# Reading a nanobody interface on a TolC family protein

The target is a TolC family protein from Flavobacteriaceae, possibly a single domain of it: MLLKITAIKKLNLELAERIEHKNQVKFFEGISSSFDLRQAQTQLYSAQQEYLQAMLDIINKKAELDAILSTLNN

The binder is a nanobody (VHH) of 117 residues, which starts as: QVQLVESGGGLVQAGGSLRLSCAASGIILGLYQMAWYRQDPGKQRALVARILISGKTYYDDSVKGRFTISRDNAKNTVHLQMNSLKPEDTAVYYCNAAEGGPSSEYWGQGTQVTVSS

Backbone model:
């Protein structure tokens, strides 16, 4: 479950990164507005936070399982 | 206080290689989009290479196949390996760290790269 969620969040992050990069190039070339770039950057920030949270959730779950396994092996 | 410090620039003959380094303090580079920009006299800074939080990289077409951006999270550094250097690669190179949201960008002071023919 957590690994599948993390993989989905990474794919969403990669999409948001690609969109933001395309908007950065367009803005540098004068083709698009700063508003369009800021919208892409806002979506990118959201995708970054979701991905980092999914990674944190895996770390927390692993620590929880390690504690359970330590109890069983004692 | 955030500080980005570039190093590794210098004078090199055409066909040679340089490895630029950018060391960060005050931020964790793995949480940032990192980039190298170049600046020619009288021009705006132009993107050379990016490495994003996912590890995805992007390159300007003029440097694809010759330059490689990489990040070392343990040392909190980003690097630009510059191979097959040409005189037109001569510029001041800047390290950049940015977030995706409304946060500020951070810039280094720059390092000069000069490629002689």
């Amino acid at each position: 479950m957590l690994l599948k969620i993390t993989a989905i969040k990474k794919l969403n992050l990669e999409l948001a990164e690609r969109i933001e990069h395309k908007n950065q190039v367009k803005f540098f070339e004068g083709i698009s507005s700063s508003f369009d770039l800021r919208q892409a950057q806002t979506q990118l920030y959201s995708a970054q936070q979701e991905y980092l949270q999914a990674m944190l959730d895996i770390i927390n779950k692993k620590a929880e399982l390690d504690a359970i396994l330590s109890t069983l092996n004692n | 206080q955030v500080q980005l410090v570039e190093s590794g620039g210098g004078l090199v003959q055409a066909g040679g290689s340089l490895r630029l380094s950018c060391a960060a303090s005050g931020i964790i580079l793995g949480l940032y989009q990192m980039a190298w920009y170049r600046q020619d006299p009288g021009k705006q800074r132009a993107l050379v290479a990016r490495i994003l939080i996912s590890g995805k990289t992007y390159y300007d077409d003029s440097v694809k196949g010759r330059f490689t951006i990489s990040r070392d999270n343990a040392k909190n550094t980003v690097h630009l390996q510059m191979n097959s250097l040409k005189p037109e690669d001569t510029a001041v190179y800047y390290c950049n760290a940015a977030e995706g949201g409304p946060s500020s960008e951070y810039w280094g002071q720059g390092t000069q790269v000069t490629v002689s023919s």

The site is helical. One part is rich in charged and polar side chains, including the target's E14, E17, R18, E20 and H21, with L13 alongside. Another offers the target's L44, Y45, Q48, Y51 and L52. The starting nanobody engages the site mostly through CDR2, with further contacts from its L31 in CDR1 and Y37 in the framework. Positions are counted straight along each chain, without antibody numbering conventions.

All structures and binding effects described here are predicted by computer, and none has been measured. Each mutant is built on the best design so far, the incumbent, and compared with it. Mutations always refer to the binder.

## CDR3 beside the target's Y45

G100Q adds a side chain to a glycine that only grazes the target's Q41, T42, L44, Y45 and Q48. Predicted affinity is essentially unchanged, so the starting design stays. The glutamine lies against the target's Q41, L44 and Y45, but extra contact need not pay, perhaps because ordering a flexible polar side chain has its own cost.

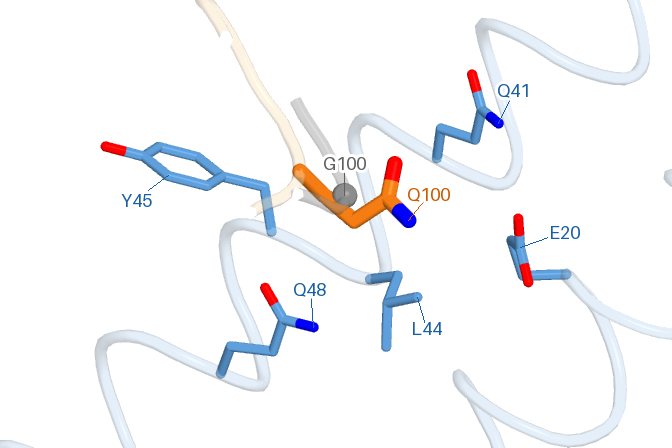
G100Q near the target's Q41, L44, Y45 and Q48, with the old side chain in gray, the new one in orange and target residues in blue. Here and below, any dashes link polar atoms that lie close in one sampled model; a bond that most other predictions lack is treated as absent in the text.

## CDR2 around the target's E17 and E20

The binder's R50 forms a salt bridge with the target's E20 and a hydrogen bond to its H21. With R50P, predicted affinity decreases sharply, and the mutant is dropped. No reliable binding arrangement emerges. Proline can make neither side-chain interaction and may also distort the backbone.

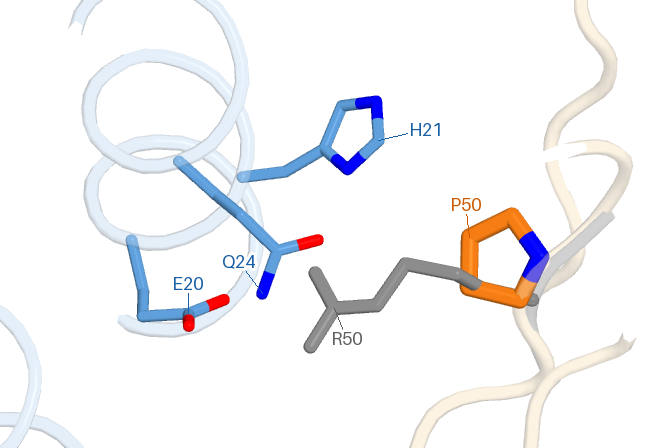
R50P, laid onto the earlier design's pose, with the target's E20, H21 and Q24.

R50K replaces the same link to the target's E20 and H21 with another positive side chain. It is far inferior by the score and cannot be placed with confidence, so R50 stays. Charge alone seems insufficient: arginine reaches farther, and its flat guanidinium group can donate hydrogen bonds to two partners at once.

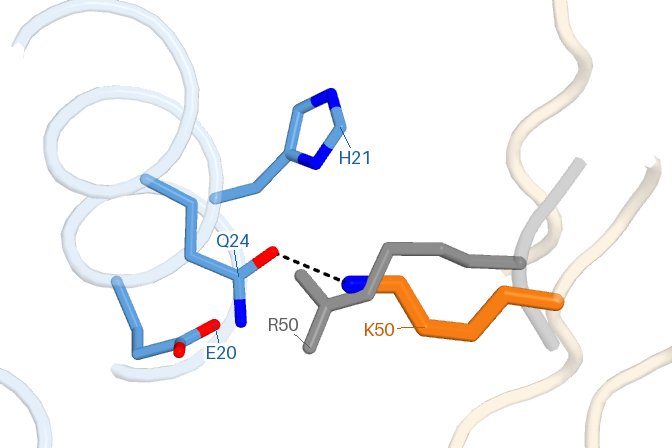
R50K with the target's E20, H21 and Q24.

S54I alters a serine that touches the target's L13 and hydrogen-bonds to its E17 through both backbone and side chain. Predicted affinity decreases steeply, and the serine is kept. The model finds no dependable complex. Isoleucine probably costs a hydrogen bond while putting a nonpolar group beside a carboxylate.

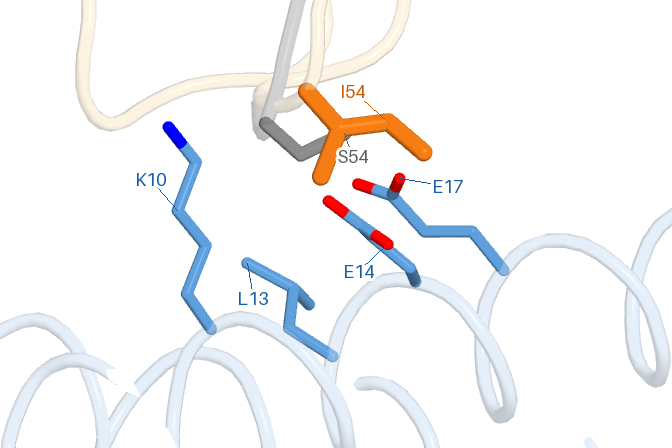
S54I among the target's K10, L13, E14 and E17.

Next comes L52M, at a binder leucine that rests against the target's E17. This mutant is far superior by the score and becomes the incumbent. Methionine touches the same glutamate, so the contacts do not explain the gain. Its unbranched, flexible chain may simply fit the space better.

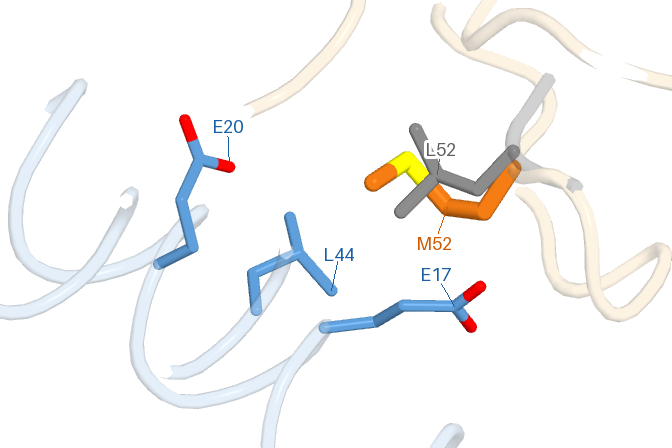
L52M with the target's E17, E20 and L44.

The binder's I53 hydrogen-bonds to the target's E17 through its backbone and leans on the target's Q48. I53N brings a large decrease in predicted affinity and is discarded. Its position on the target is uncertain. Asparagine could in principle keep the backbone bond, which suggests that the nonpolar side chain matters too.

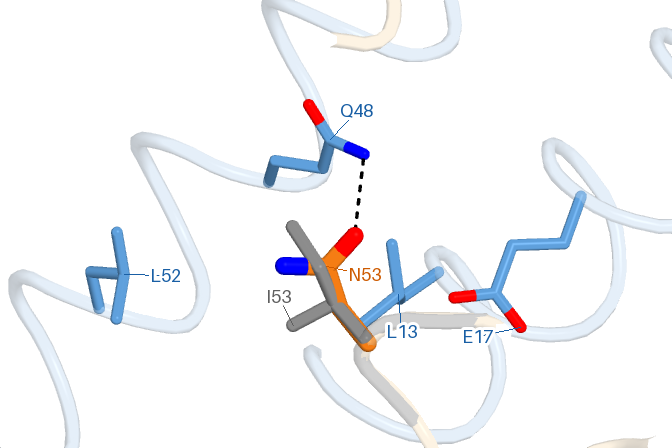
I53N with the target's L13, E17, Q48 and L52.

## CDR2 along the target's R18 and H21

Y58F removes the hydroxyl from a tyrosine that contacts the target's H21 and hydrogen-bonds to the backbone of its R18. The score is about level, and the incumbent keeps tyrosine. The phenylalanine ring lies against the target's E17, R18 and H21. The hydrogen bond looks dispensable, possibly because water can satisfy both partners nearly as well.

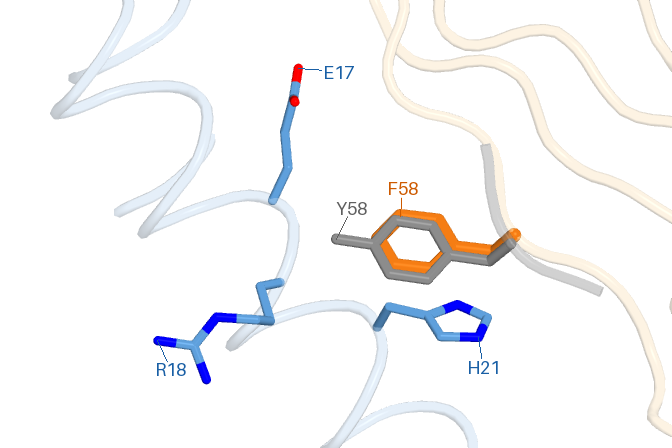
Y58F beside the target's E17, R18 and H21.

L31M/Y58I changes that tyrosine together with the CDR1 leucine that touches the target's L52. The pair is much inferior by the score, and neither is retained. The binder's M31 still meets the target's L52, and I58 still meets H21. The binder's I53 gains contact with the target's L13 and Y51, but R50 loses its bonds to the target's E20 and H21. Losing the ring may shift the binder enough to break them, although the two mutations cannot be separated here.

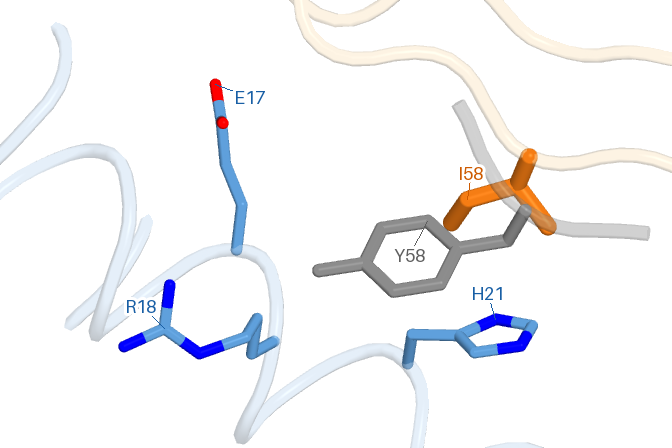
Y58I with the target's E17, R18 and H21.

K56L/Y58F replaces a lysine that scarcely reaches the target's E17, along with the tyrosine at the target's R18 and H21. Predicted affinity increases, and both mutations join L52M in the incumbent. L56 now nestles against the target's E14 and R18, while F58 covers R18 and H21. Since Y58F alone is neutral, K56L is the likely source of the gain. Charged residues have nonpolar stems, and leucine can shield them without bringing a positive charge near the target's arginine.

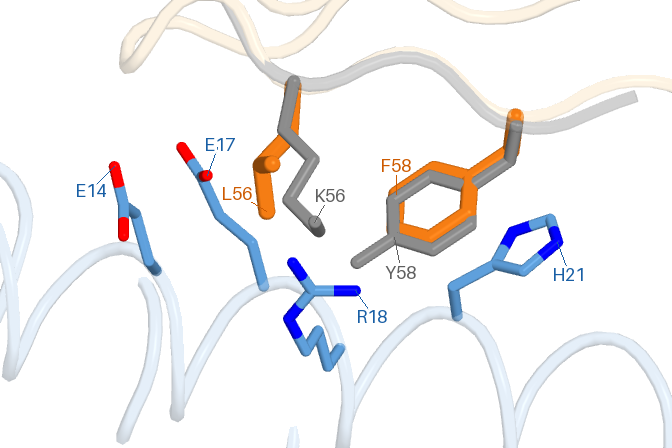
K56L and Y58F with the target's E14, E17, R18 and H21.

## CDR2 across the target's L13, E14 and E17

I53V takes one carbon from the isoleucine that contacts the target's Q48 and bonds through its backbone to E17. Predicted affinity hardly moves, and isoleucine stays. Valine keeps both interactions, although the binder's L56 loses touch with the target's E14, and a backbone hydrogen bond from the binder's G100 to the target's Q48 disappears. Set beside I53N, this suggests that nonpolar character matters more than exact size.

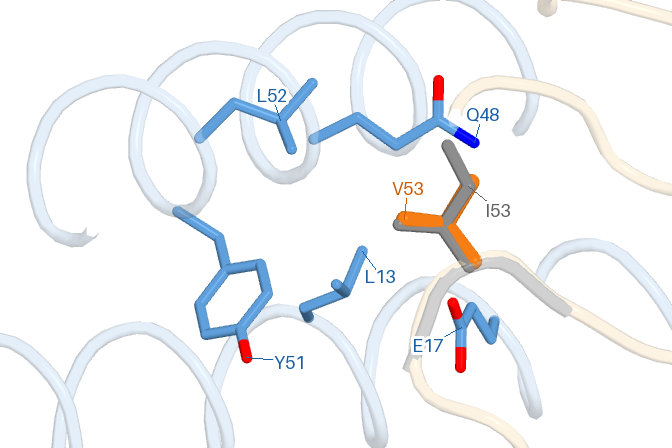
I53V with the target's L13, E17, Q48, Y51 and L52.

S54N puts a larger polar residue in place of the serine that touches the target's L13 and bonds twice to E17. By the score it is far inferior, and it is set aside. The prediction settles on no trustworthy arrangement. Asparagine can donate hydrogen bonds, but its length and geometry probably do not match the hydroxyl's.

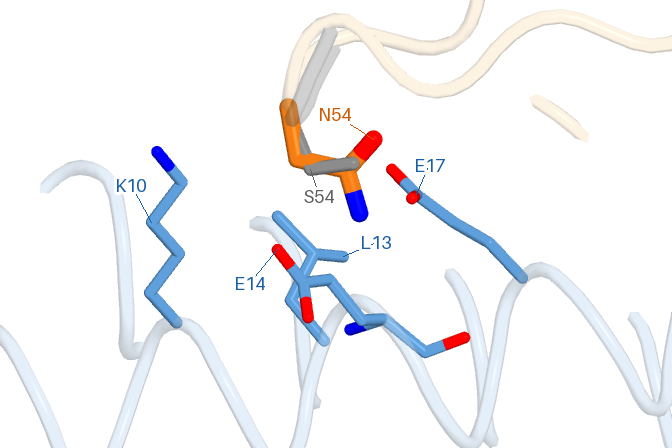
S54N, superposed on the earlier design's pose, with the target's K10, L13, E14 and E17.

S54G removes the side chain from that same contact with the target's L13 and E17. Predicted affinity decreases greatly, so the incumbent stands. Here too the binding mode is unresolved. Crowding cannot explain a loss with glycine, which points to the hydroxyl's own contribution, though a looser loop may also play a part.

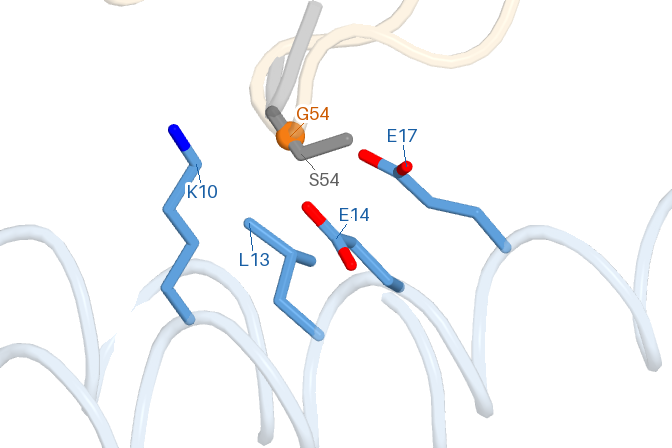
S54G with the target's K10, L13, E14 and E17.

The binder's L56 lies across the target's E14 and R18. L56D proves far inferior by the score and is rejected, with no credible complex to inspect. Aspartate might pair with the target's R18, but it gives up nonpolar contact and is probably repelled by the target's E14 and E17.

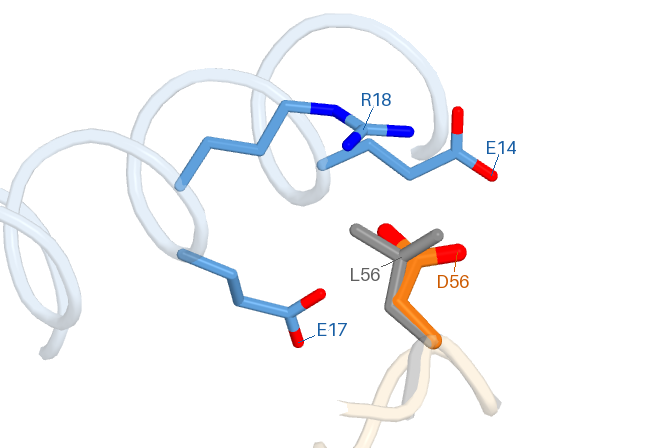
L56D, overlaid on the earlier design's pose, with the target's E14, E17 and R18.

## The ring at the target's H21

F58N exchanges the ring covering the target's R18 and H21 for a small amide. The decrease in predicted affinity is large, and F58 remains. This mutant cannot be positioned reliably. Both arginine and histidine interact well with aromatic faces, and asparagine likely offers too little surface to substitute.

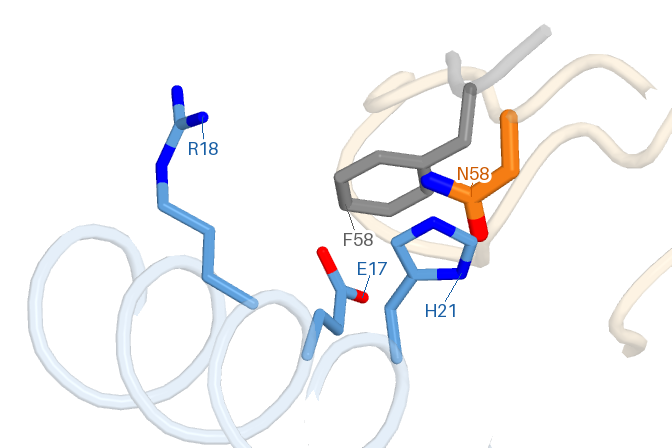
F58N beside the target's E17, R18 and H21.

## CDR3 at the target's Y45 and Q48

E99T changes a glutamate that only brushes the target's Y45 and Q48. The mutant is superior by the score and takes over as incumbent. Threonine sits against the target's Y45, and the binder's Q33 in CDR1 gains a hydrogen bond to the target's Q48. A short, neutral side chain is probably easier to bury than a carboxylate with no charged partner, and it may let nearby residues settle closer.

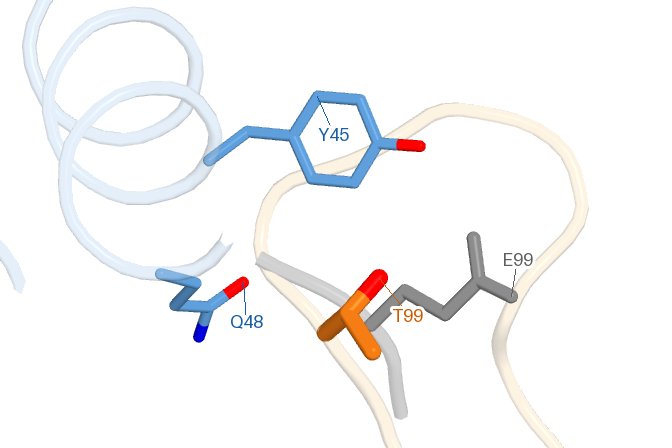
E99T with the target's Y45 and Q48.

## CDR2 between the target's K10 and R18

S54Y/L56F introduces two aromatic rings, replacing the serine at the target's L13 and E17 and the leucine at its E14 and R18. Predicted affinity decreases markedly, and both are discarded. No convincing placement is found. The other results at position 54 make losing serine a plausible cause, but the effect of L56F by itself is unknown.

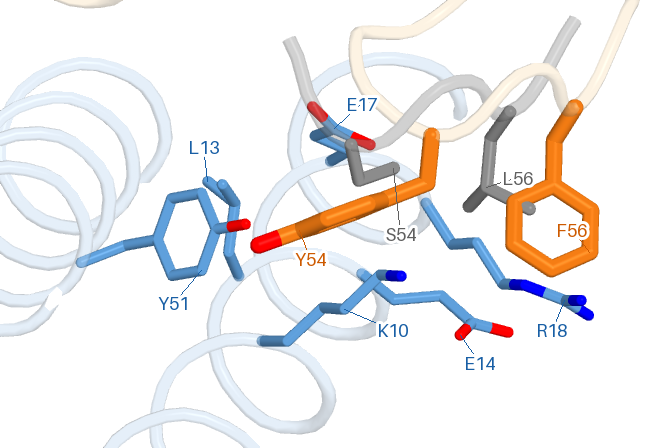
S54Y and L56F with the target's K10, L13, E14, E17, R18 and Y51.

S54V substitutes a compact, branched residue for the serine that contacts the target's L13 and shares two hydrogen bonds with E17. It is far inferior by the score, leaving the incumbent in place. Valine touches the target's K10, L13, E14 and E17 and keeps the backbone bond. However, the side-chain bond to E17 is gone, as is the bond from the binder's Q33 to the target's Q48. Broader contact apparently cannot replace a well-placed hydroxyl.

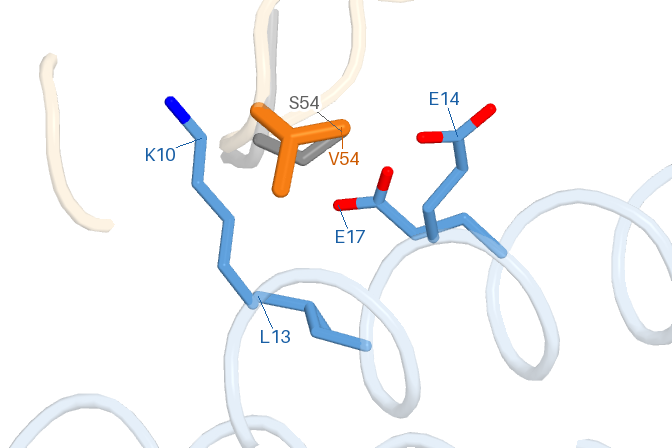
S54V among the target's K10, L13, E14 and E17.

## Position 58 together with CDR3

F58Y/G101N restores the hydroxyl on the ring at the target's R18 and H21, and enlarges a glycine that just skims the target's Y45. The score is practically the same, and neither mutation is adopted. Y58 contacts the target's H21 but not R18, while N101 rests on the target's Y45. Both changes may be neutral, or small effects may cancel.

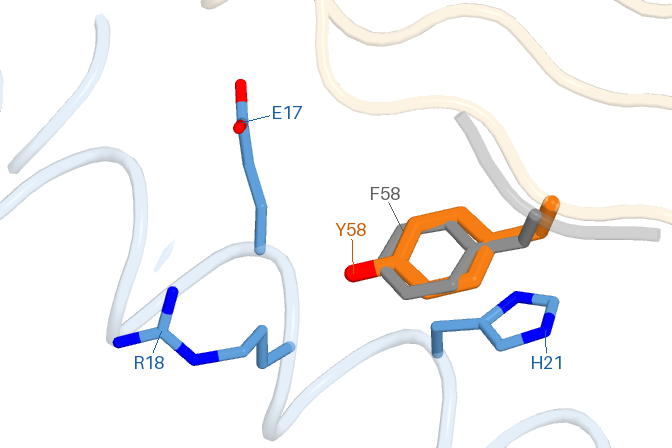
F58Y with the target's E17, R18 and H21.

F58Y/G100Q pairs the same ring change with replacement of G100, whose backbone in this incumbent hydrogen-bonds to the target's Q48. Predicted affinity decreases sharply, and the incumbent is retained. Y58 again touches only the target's H21. Q100 meets the target's Q41, L44 and Y45, but the backbone bond is lost.

Tyrosine at 58 is tolerated elsewhere, so suspicion falls on G100Q, though this pair does not isolate it. The missing bond is unlikely to be the whole reason, since I53V also loses it without harm. G100Q is neutral in the starting design, so the loop may have less freedom after the intervening changes.

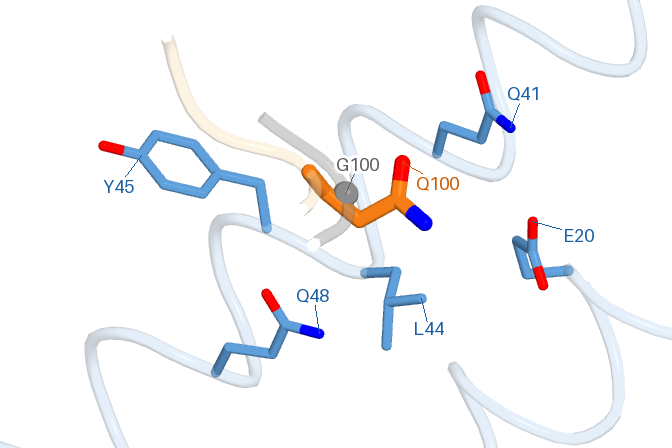
G100Q with the target's E20, Q41, L44, Y45 and Q48.

## What this target wants

The best design carries L52M/K56L/Y58F/E99T. It is far superior to the start by the score, and its interface is predicted with confidence.

Its sequence is: QVQLVESGGGLVQAGGSLRLSCAASGIILGLYQMAWYRQDPGKQRALVARIMISGLTFYDDSVKGRFTISRDNAKNTVHLQMNSLKPEDTAVYYCNAATGGPSSEYWGQGTQVTVSS

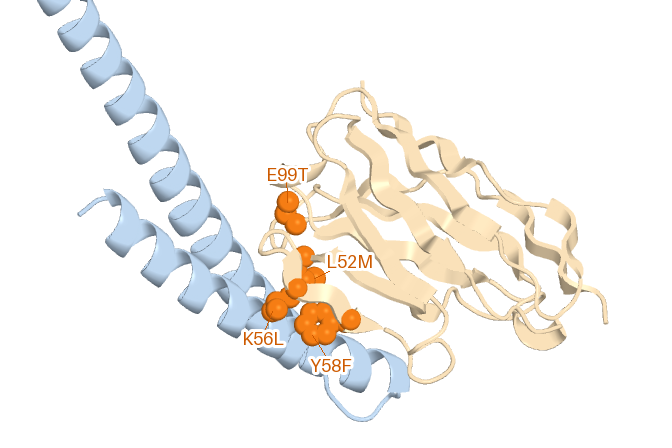
The whole final complex, with the target in pale blue, the binder in pale orange and side chains that differ from the start as orange spheres.

The predictions favor an interface carried by CDR2, with two exacting polar residues. Arginine at binder position 50 links the target's E20 and H21, and serine at 54 holds the target's E17. Every substitution tried at either position greatly lowers predicted affinity.

Around them, the predictions favor nonpolar side chains, even against charged target residues. Methionine suits position 52 at the target's E17, isoleucine or valine suits 53 at Q48, and leucine suits 56 at E14 and R18. Position 58 prefers an aromatic ring against the target's H21, with or without a hydroxyl.

In CDR3, threonine is favored over glutamate at 99 beside the target's Y45, and glycine is the safer choice at 100. In CDR1, the binder's L31 contacts the target's L52 and Q33 bonds to its Q48, though neither is tested alone. The changes to avoid are replacing R50 or S54, putting asparagine at 53 or 58, and placing an acid at 56 beside the target's glutamates.